# Fitting an antibody Fv to a mixed-charge site on a DUF2442 protein

A surface that mixes acids, bases and exposed hydrophobic side chains poses an awkward chemical problem: a binder has to cover the greasy patches without burying unpaired charges or pushing like charges together. This site on a DUF2442 domain-containing protein was such a surface. Every binding verdict here came from a computed assessment of predicted structures, and nothing was measured.

Target: MRAKEIINNQKEPLIFYKYQPRVLSLECSKQEITACLDDGRKLSIPTTWFTRLRKATLKQLKNYRILPDAYHIHWPELDEDISLRVFTDGLESGCC

Starting Fv: VH: EVKLLESGPGLVQPSQTLSLTCTVSGFSLDYYSVSWVRQPPGKGLEWIAAILSNGKEYYNSALKSRLSINRDTSKSQVFLKMNSLQTEDTAIYFCTRKEDSSPFYYWGPGTMVTVSS VL: DIQMTQSPPSLSASLGDKVTITCQASQDIFIELAWYQQKPGKAPRQLIRYASRLFLGTPSRFSGSGSGRDFSFSISNVASEDIASYYCLQYDDGKTFGAGTKLEIK

Co-folded model of the target and the binder:
Amino acid sequence: MRAKEIINNQKEPLIFYKYQPRVLSLECSKQEITACLDDGRKLSIPTTWFTRLRKATLKQLKNYRILPDAYHIHWPELDEDISLRVFTDGLESGCC
Amino acid sequence: EVKLLESGPGLVQPSQTLSLTCTVSGFSLDYYSVSWVRQPPGKGLEWIAAILSNGKEYYNSALKSRLSINRDTSKSQVFLKMNSLQTEDTAIYFCTRKEDSSPFYYWGPGTMVTVSS
Amino acid sequence: DIQMTQSPPSLSASLGDKVTITCQASQDIFIELAWYQQKPGKAPRQLIRYASRLFLGTPSRFSGSGSGRDFSFSISNVASEDIASYYCLQYDDGKTFGAGTKLEIK
């Protein structure tokens, strides 16, 4: 079974990887939170999606922790937590 | 992979103390709060207590005088004790964890506690 | 303590109906209100957060609205799988469930 990557013009074969993106850091503004992933992607969500993020000061938004699983982000001062799924799937992901 | 599993005595007599254990896996109690919620048969849901990731304890004010919650983070266990049981304390007891601003997102299957003489 | 008054205590609906459940908080909770569905013998499942925002996996026929003290939850095009009890939950200060609404299909 081939991995998720496409064979490119390189001479060596590509190894199958079970890739799960990891959150490296956040870029925070009063308007949006951007997750910076280890695969180079940046995914943004509006702060208005979460009441406690919307009400927070920029200093509070920057006071986050990325958990050891590199998937969950916690704001201990705000008592708020968000998973990477929110960034990839949004709030209204529908059925399926 | 997040799992919570309640365990308890099943049947207890009035005036005794209830002891419940919630065993968790797939996450660390150092990072997540755990709550207890109960539901008497045929009736509604009632939040009972929570222990936060920093160890702070919160209790339903109506039950507070009879409750204690604690944990052993190294064993991935949360404990609930309720003194002076009465028949009205008969319920299914659930432990729960928050996710994505949902205060009760992951639930155990619940454990039935019957208080009867 | 914040009290939640949920009504009605039960509803009977035909398939395809629209039903509405309300919750009133004893004080202003802004939008810190959730809606849960519980099928018989199962643990509850969250449907809505922040009064109106659908949670992961919630069908679009479910909706919520309101702020402050008065909140509504609706199911459009009621289906047989919607047979359940529904609870509001305030989580602004402490955690308080409404008394619940049992939905039956006639």
């Amino acid at each position: 079974m081939r991995a998720k990557e496409i064979i490119n013009n390189q001479k060596e074969p590509l190894i199958f990887y079970k890739y799960q993106p990891r959150v490296l850091s956040l870029e925070c503004s009063k308007q949006e939170i951007t997750a910076c992933l280890d695969d180079g992607r940046k995914l943004s969500i509006p702060t208005t999606w979460f009441t406690r993020l919307r009400k927070a000061t920029l200093k509070q938004l920057k006071n986050y922790r990325i958990l050891p699983d590199a998937y969950h982000i916690h704001w201990p001062e705000l008592d708020e937590d968000i998973s990477l799924r929110v960034f990839t799937d949004g709030l209204e992901s529908g059925c399926c | 992979e997040v799992k919570l599993l309640e365990s308890g005595p099943g049947l207890v007599q009035p005036s005794q103390t209830l002891s419940l254990t919630c065993t968790v896996s797939g996450f660390s109690l150092d990072y997540y709060s755990v709550s207890w919620v109960r539901q008497p048969p045929g009736k509604g849901l009632e939040w009972i207590a929570a222990i936060l990731s920093n160890g702070k304890e919160y209790y339903n004010s109506a039950l507070k005088s009879r409750l204690s919650i604690n944990r052993d983070t190294s064993k991935s266990q949360v404990f609930l004790k309720m003194n002076s049981l009465q028949t009205e304390d008969t319920a299914i007891y659930f432990c729960t964890r928050k996710e994505d601003s949902s205060p009760f997102y992951y639930w155990g299957p619940g454990t039935m506690v019957t208080v009867s003489s | 303590d914040i009290q939640m008054t949920q009504s009605p205590p039960s509803l009977s609906a035909s398939l395809g109906d629209k039903v509405t459940i309300t919750c009133q908080a004893s004080q202003d909770i802004f939008i810190e209100l959730a809606w849960y569905q519980q099928k018989p013998g199962k643990a509850p499942r969250q449907l809505i957060r922040y009064a109106s925002r659908l949670f992961l996996g919630t069908p679009s026929r479910f909706s919520g609205s309101g702020s402050g003290r008065d909140f509504s939850f609706s199911i459009s095009n009621v289906a047989s799988e919607d047979i359940a009890s529904y609870y509001c939950l305030q989580y602004d200060d402490g955690k308080t469930f409404g008394a619940g609404t049992k939905l039956e299909i006639k």

Binder residues carry H: for the heavy chain or L: for the light chain, and unprefixed residues belong to the target. Numbering is sequential along each chain. Each step was built on the current lead and compared with it.

## Step 1: H:Ser101Gly

H:Ser101, in CDR-H3, rested against Phe50, hydrogen bonded to Glu80 and paired its backbone with that of Asp81. Removing its side chain was predicted to improve binding, and the variant became the current lead.

The glycine only grazed those three residues, and H:Lys98 lost its Asp81 salt bridge, but H:Tyr32 settled against Asp81 and H:Ser53 bonded to His74. A smaller, more flexible residue may have let the neighbouring loops seat better.

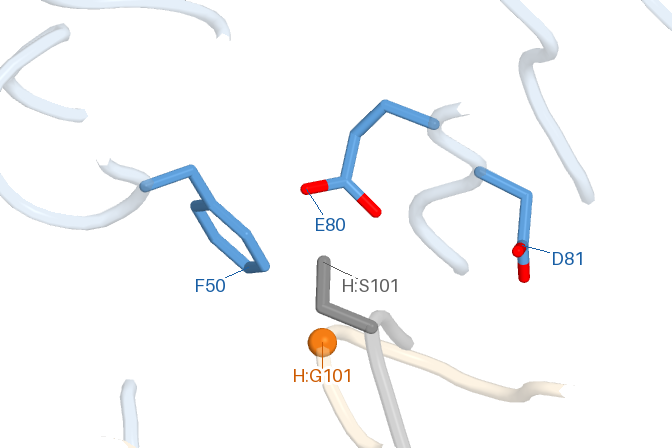
H:Ser101Gly is shown with the old side chain in gray, the new residue in orange and target Phe50, Glu80 and Asp81 in blue. Here and below, any dashes link polar atoms that lie close in one sampled model; the description keeps to bonds found in a majority of the models.

## Step 2: H:Lys98Asn, L:Tyr50Phe, L:Arg53Thr and L:Lys95Trp

H:Lys98 in CDR-H3 formed a salt bridge with Glu80 and bonded to the Asp79 backbone. Both it and L:Lys95 in CDR-L3 lay near the positive Arg52. In CDR-L2, L:Tyr50 leaned on Phe50 and L:Arg53 on Leu91.

The four substitutions were predicted to impair binding severely and were dropped. No reliable pose emerged, so the loss of the Glu80 salt bridge was only one possible cause.

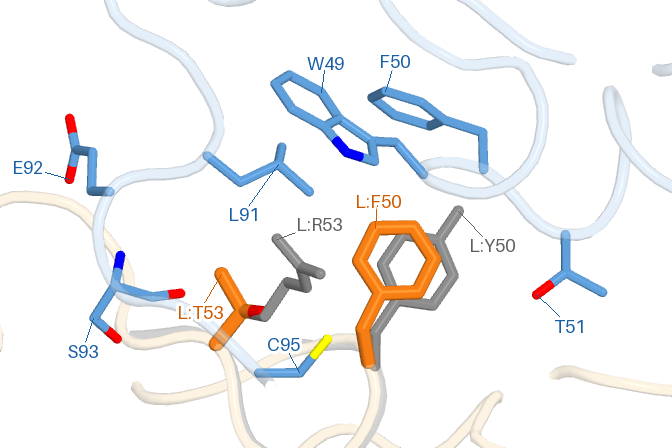
L:Tyr50Phe and L:Arg53Thr are overlaid on the earlier pose near target Trp49, Phe50, Thr51, Leu91 and Glu92.

## Step 3: H:Tyr32Met and H:Gly101Glu

The ring of H:Tyr32 in CDR-H1 lay against Leu67 and Asp81, while H:Gly101 skimmed Phe50, Glu80 and Asp81. Replacing both greatly impaired predicted binding, and the current lead stayed.

The variant could not be placed with confidence. Glutamate plausibly brought unwanted bulk and charge next to two acids, though losing the ring may also have mattered.

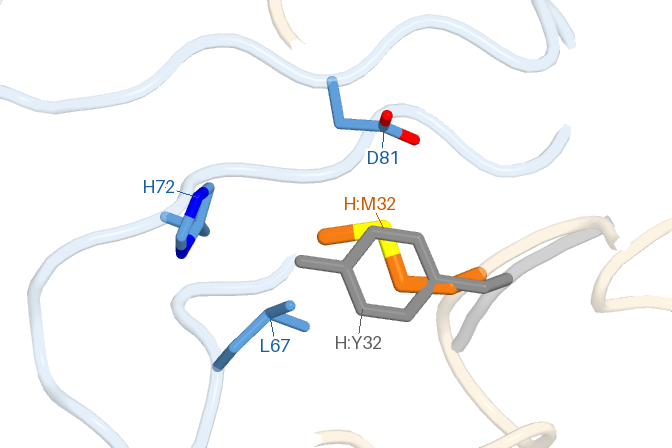
H:Tyr32Met is shown with target Leu67, His72 and Asp81.

## Step 4: H:Leu52Gly and L:Ile31Val

H:Leu52 in CDR-H2 contacted Asp79, and L:Ile31 in CDR-L1 just reached Thr51. Trimming both left predicted binding about the same, and neither substitution was kept.

The glycine had no steady contact, H:Ser33 lost its hydrogen bond to Asp79, and the valine still brushed Thr51. Apparently neither original side chain contributed much.

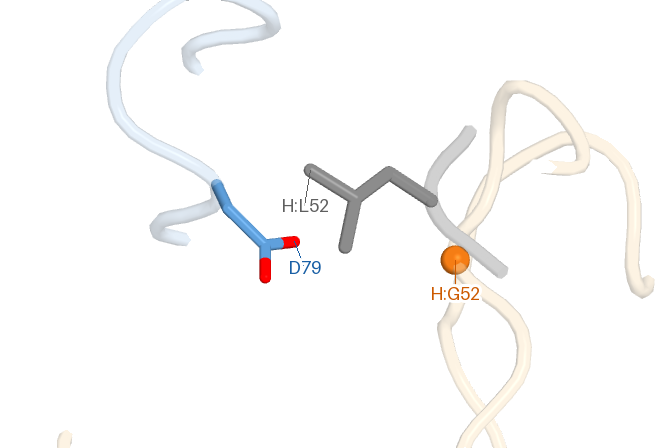
H:Leu52Gly is shown beside target Asp79.

## Step 5: H:Asn54Thr and L:Asp92Asn

H:Asn54 in CDR-H2 lightly touched Pro76, and L:Asp92 in CDR-L3 formed a salt bridge with Lys55. This pair was predicted to improve binding substantially, and both substitutions entered the current lead.

The contacts did not explain the gain: the threonine still only grazed Pro76, and the asparagine had no steady partner. Exposed salt bridges are often worth little because water competes for both charges, which may be why this one could be spared.

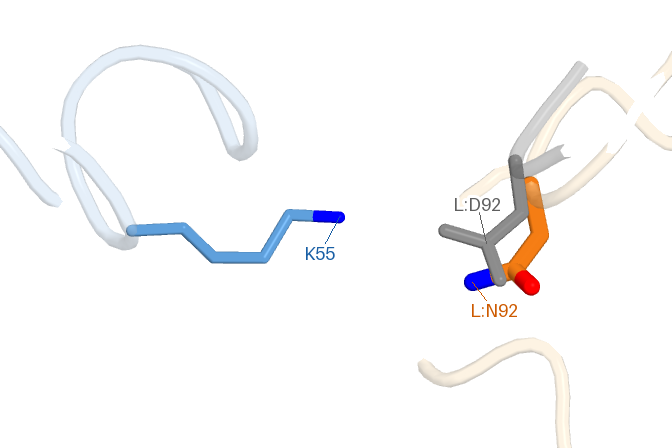
L:Asp92Asn is shown beside target Lys55.

## Step 6: H:Gly101Arg

H:Gly101 now made only glancing contact with Phe50 and Glu80. Arginine in its place was predicted to impair binding sharply, so glycine remained.

The arginine lay against Phe50, Glu80 and Ile82 and formed a salt bridge with Glu80, but it also approached Arg52. The pose shifted, and despite some gains elsewhere, CDR-H1 lost contacts with His74, Asp79 and Asp81. Making room for the long side chain probably cost more than its contacts returned.

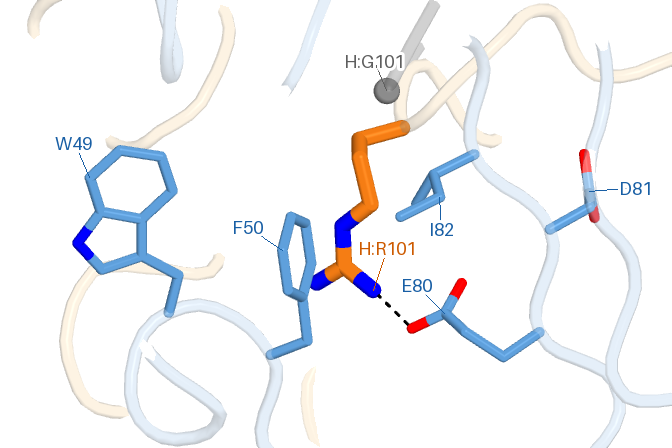
H:Gly101Arg is shown with the old binder overlaid on the new pose, near target Trp49, Phe50, Glu80, Asp81 and Ile82.

## Step 7: L:Phe55Gln and L:Lys95Tyr

L:Phe55 in CDR-L2 had no consistent target contact, and L:Lys95 sat near the like charge of Arg52. The prediction was essentially unchanged, and the pair was set aside.

The glutamine found no partner and the tyrosine only brushed Arg52. CDR-H3 gained interactions with Glu80 while losing others with His72 and Ser83, so the changes may have cancelled.

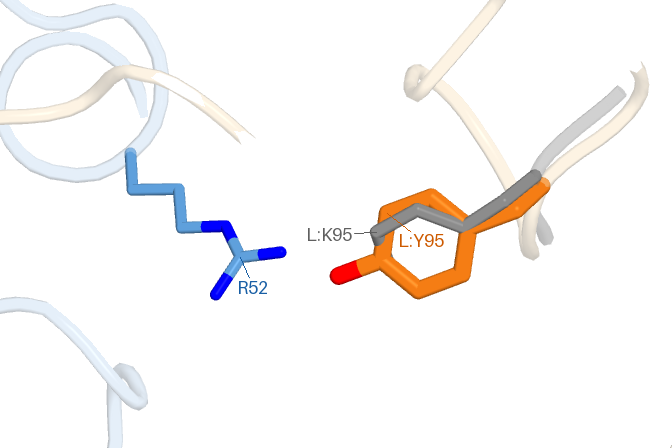
L:Lys95Tyr is shown beside target Arg52.

## Step 8: H:Asp30Thr and H:Tyr31Val

In CDR-H1, the H:Asp30 backbone bonded to Arg65. H:Tyr31 spread across Arg65, Leu67, Pro68 and His74, with its backbone also bonded to His74. Predicted binding was heavily impaired by these substitutions, and both were discarded.

There was no trustworthy pose to inspect. A short, branched valine probably could not cover the same patch, although its effect was not separated from the threonine's.

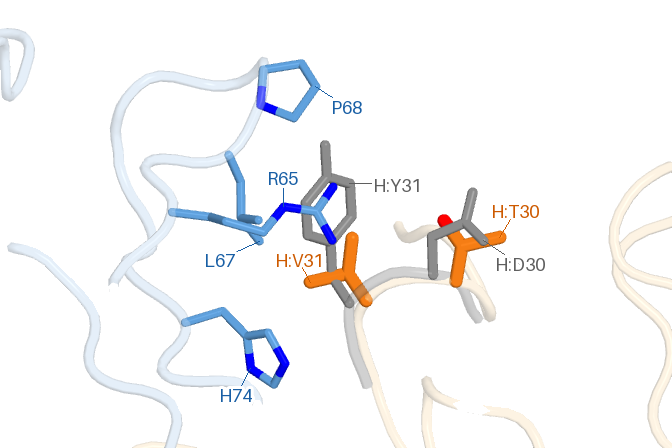
H:Tyr31Val and H:Asp30Thr are shown with target Arg65, Leu67, Pro68 and His74.

## Step 9: H:Tyr31His

The same tyrosine, lying over Arg65, Leu67, Pro68 and His74, was next replaced alone. Histidine made little difference to predicted binding, and the current lead kept tyrosine.

The smaller ring retained the packing against Leu67 and Pro68 and the backbone bond to His74. That suggested these were the contacts that mattered, and that either flat ring could support them.

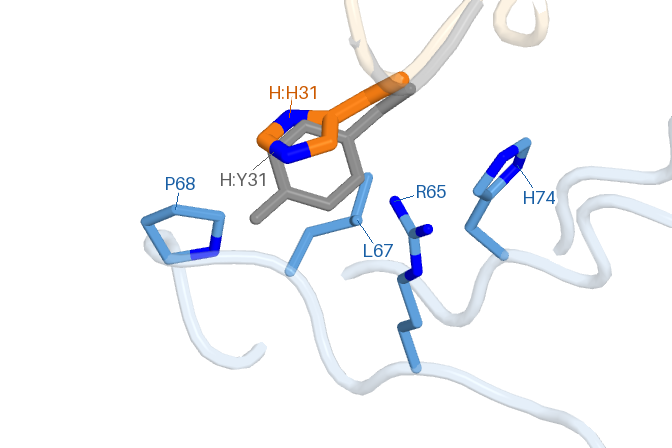
H:Tyr31His is shown with target Arg65, Leu67, Pro68 and His74.

## Step 10: H:Lys98Gln, H:Asp100His, H:Gly101Val and L:Leu56Ser

H:Lys98 paired with Asp79, while H:Asp100 bonded to Ser83 and the Asp81 backbone and touched Val86. H:Gly101 skimmed Phe50 and Glu80, and L:Leu56 in CDR-L2 rested on Arg85.

The combination was predicted to impair binding greatly and was not retained. It gave no dependable pose. Changing charge and bulk at three CDR-H3 positions may have spoiled that loop's fit along the target's acidic strand.

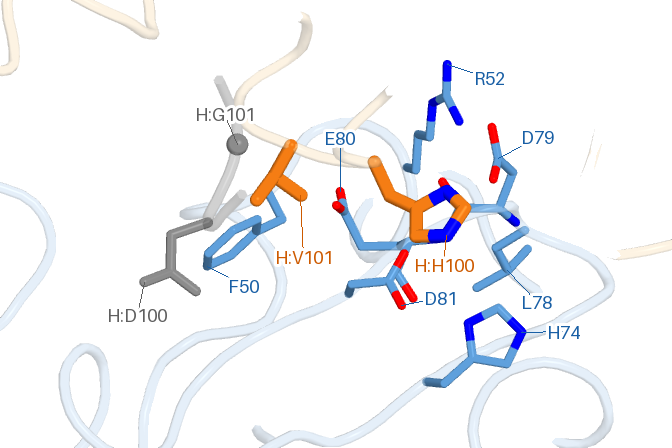
H:Asp100His and H:Gly101Val are overlaid on the earlier pose near target Phe50, Arg52, Asp79, Glu80 and Asp81.

## Step 11: H:Leu52Trp, L:Glu32Asp, L:Arg53Ile and L:Lys95Tyr

H:Leu52 touched Asp79, and L:Glu32 in CDR-L1 bonded to Thr51. L:Arg53 lay against Leu91 and formed a salt bridge with Glu92, while L:Lys95 remained near Arg52. Together the substitutions were predicted to improve binding, and all four joined the current lead.

The tryptophan covered Leu78 and Asp79 and hydrogen bonded to the latter. The aspartate kept Thr51 and added a salt bridge with Arg54, while the isoleucine preserved packing against Leu91 and Glu92. The tyrosine bonded to Arg52, and L:Asn92 now bonded to Lys55. Broader coverage and better charge matching probably outweighed a few lost contacts, but no single substitution could be credited.

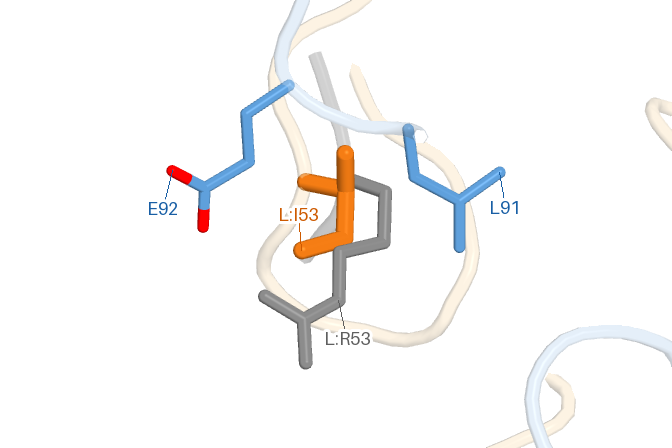
L:Arg53Ile is shown with target Leu91 and Glu92.

## Step 12: H:Tyr32Arg, H:Ser53Phe, L:Leu54Tyr and L:Tyr95Asp

H:Tyr32 contacted Leu67 and Asp81, and H:Ser53 in CDR-H2 bonded to His74. L:Leu54 in CDR-L2 grazed Ser93, and L:Tyr95 bonded to Arg52. A large impairment of binding was predicted, leaving the current lead in place.

In a shifted pose, the arginine engaged His72 and Asp81 but left Leu67, and the phenylalanine lay over His74, Pro76 and Asp79. The new tyrosine hardly reached Glu92, and CDR-L3 lost hydrogen bonds to Arg52 and Lys55. The added bulk may have displaced a better arrangement.

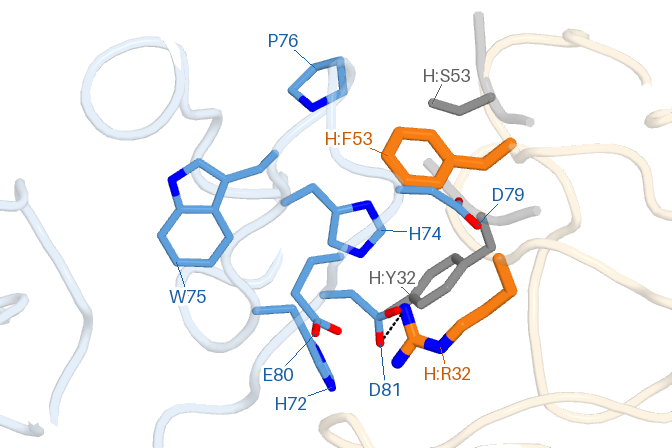
H:Tyr32Arg and H:Ser53Phe are shown near target His72, His74, Pro76, Asp79 and Asp81.

## Step 13: H:Tyr32Lys and L:Leu54Val

H:Tyr32 again started against Leu67 and Asp81, with L:Leu54 at the edge of Ser93. The two substitutions were predicted to impair binding and were left behind.

The lysine formed a salt bridge with Asp81 but gave up Leu67, and the valine only brushed Glu92 and Ser93. An ion pair seemed a poor trade for the ring's packing, though the valine could have contributed.

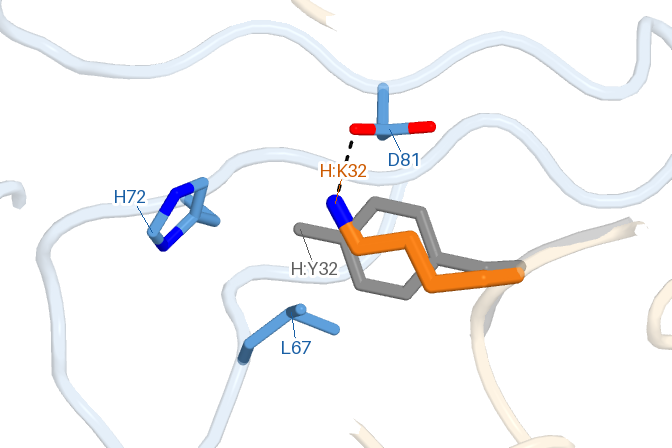
H:Tyr32Lys is shown with target Leu67, His72 and Asp81.

## Step 14: H:Asp30Asn, H:Tyr32Thr, H:Ser33His and H:Lys98Arg

In CDR-H1, the H:Asp30 backbone bonded to Arg65, H:Tyr32 covered Leu67 and Asp81, and H:Ser33 bonded to Asp79. H:Lys98 held Glu80 and the Asp79 backbone. This set severely impaired predicted binding and was rejected.

Polar contacts were plentiful: threonine bonded to Asp81, histidine to Asp79, and arginine paired with Glu80. However, the asparagine lost Arg65, the threonine missed Leu67, and the arginine pressed against Arg52. Lost packing and crowded positive charges were plausible causes.

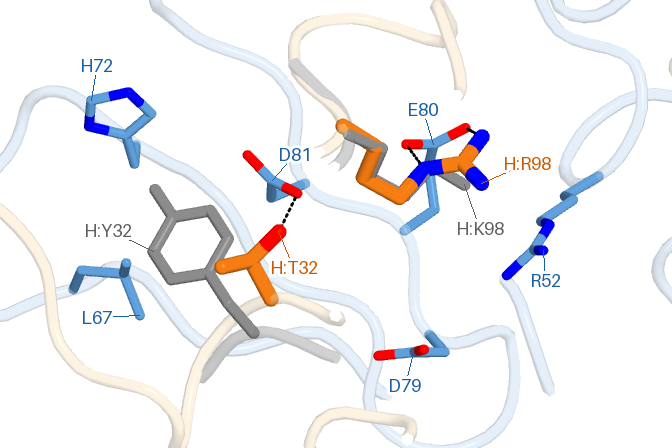
H:Lys98Arg and H:Tyr32Thr are shown near target Arg52, Leu67, Asp79, Glu80 and Asp81.

## Step 15: H:Asp100Tyr, L:Asp32Glu, L:Ile53Arg and L:Leu56Phe

H:Asp100 bonded to the side chain and backbone of Ser83, and L:Leu56 rested on Gly94 and Cys95. The other two substitutions restored starting residues at L:Asp32, which held Thr51 and Arg54, and L:Ile53, which touched Leu91 and Glu92. Binding was predicted to be impaired, and the current lead stood.

The tyrosine lay along Ile82, Ser83 and Val86 without the hydrogen bonds. The glutamate lost Arg54, the arginine regained its Glu92 salt bridge, and the phenylalanine scarcely reached Ser93. CDR-H1 also lost contacts with His74 and Asp81, so the cost was probably spread over several sites.

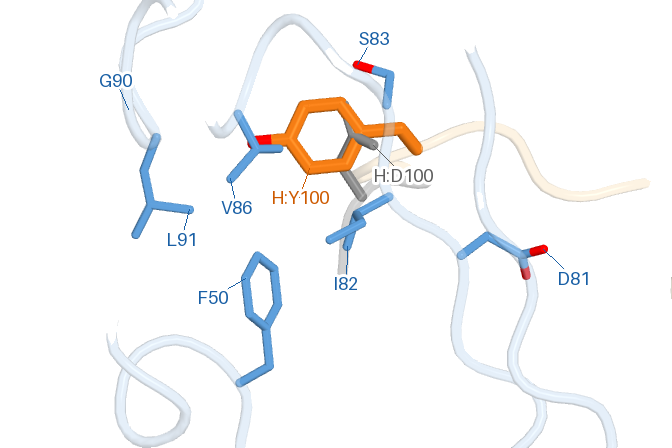
H:Asp100Tyr is shown near target Phe50, Asp81, Ile82, Ser83 and Val86.

## The resulting Fv and what the site favored

The best design came from step 11 and was predicted to bind far better than the start. It carried H:Leu52Trp, H:Asn54Thr, H:Ser101Gly, L:Glu32Asp, L:Arg53Ile, L:Asp92Asn and L:Lys95Tyr, and its interface was modelled with confidence.

Final Fv: VH: EVKLLESGPGLVQPSQTLSLTCTVSGFSLDYYSVSWVRQPPGKGLEWIAAIWSTGKEYYNSALKSRLSINRDTSKSQVFLKMNSLQTEDTAIYFCTRKEDGSPFYYWGPGTMVTVSS VL: DIQMTQSPPSLSASLGDKVTITCQASQDIFIDLAWYQQKPGKAPRQLIRYASILFLGTPSRFSGSGSGRDFSFSISNVASEDIASYYCLQYNDGYTFGAGTKLEIK

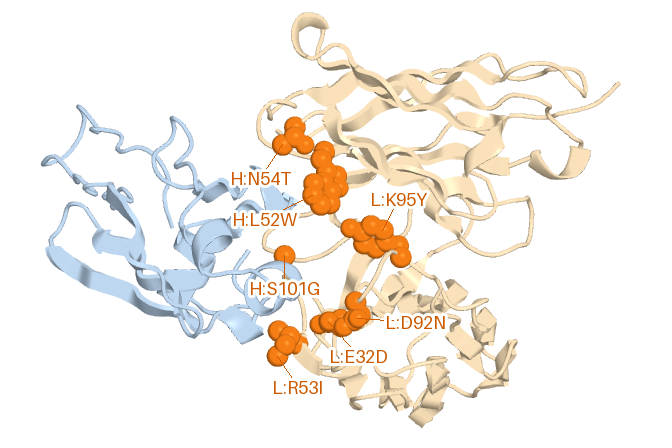
The whole complex is shown with the target in pale blue, the binder in pale orange and side chains that differ from the start as orange spheres.

The predictions favored a heavy chain fitted closely to the acidic strand from Asp79 to Ser83, with lysine at H:98 for the acids, aspartate at H:100 for Ser83, and glycine at H:101. That glycine had the cleanest evidence, beating both serine and arginine in single substitutions. Around Leu67 and Pro68, they favored rings: tyrosine or histidine at H:31 and tyrosine at H:32, although H:32 was only ever changed alongside other positions.

The remaining preferences came in groups. Threonine at H:54 arrived with a neutral amide at L:92, near Lys55. Tryptophan at H:52, over Leu78 and Asp79, arrived with a short acid at L:32 for Arg54, a hydrophobic side chain at L:53 for Leu91, and an uncharged hydrogen-bonding partner at L:95 for Arg52.

The predictions argued against bulk at H:101, against reworking several CDR-H3 contacts at once, and against giving up the CDR-H1 rings, even in exchange for a new salt bridge.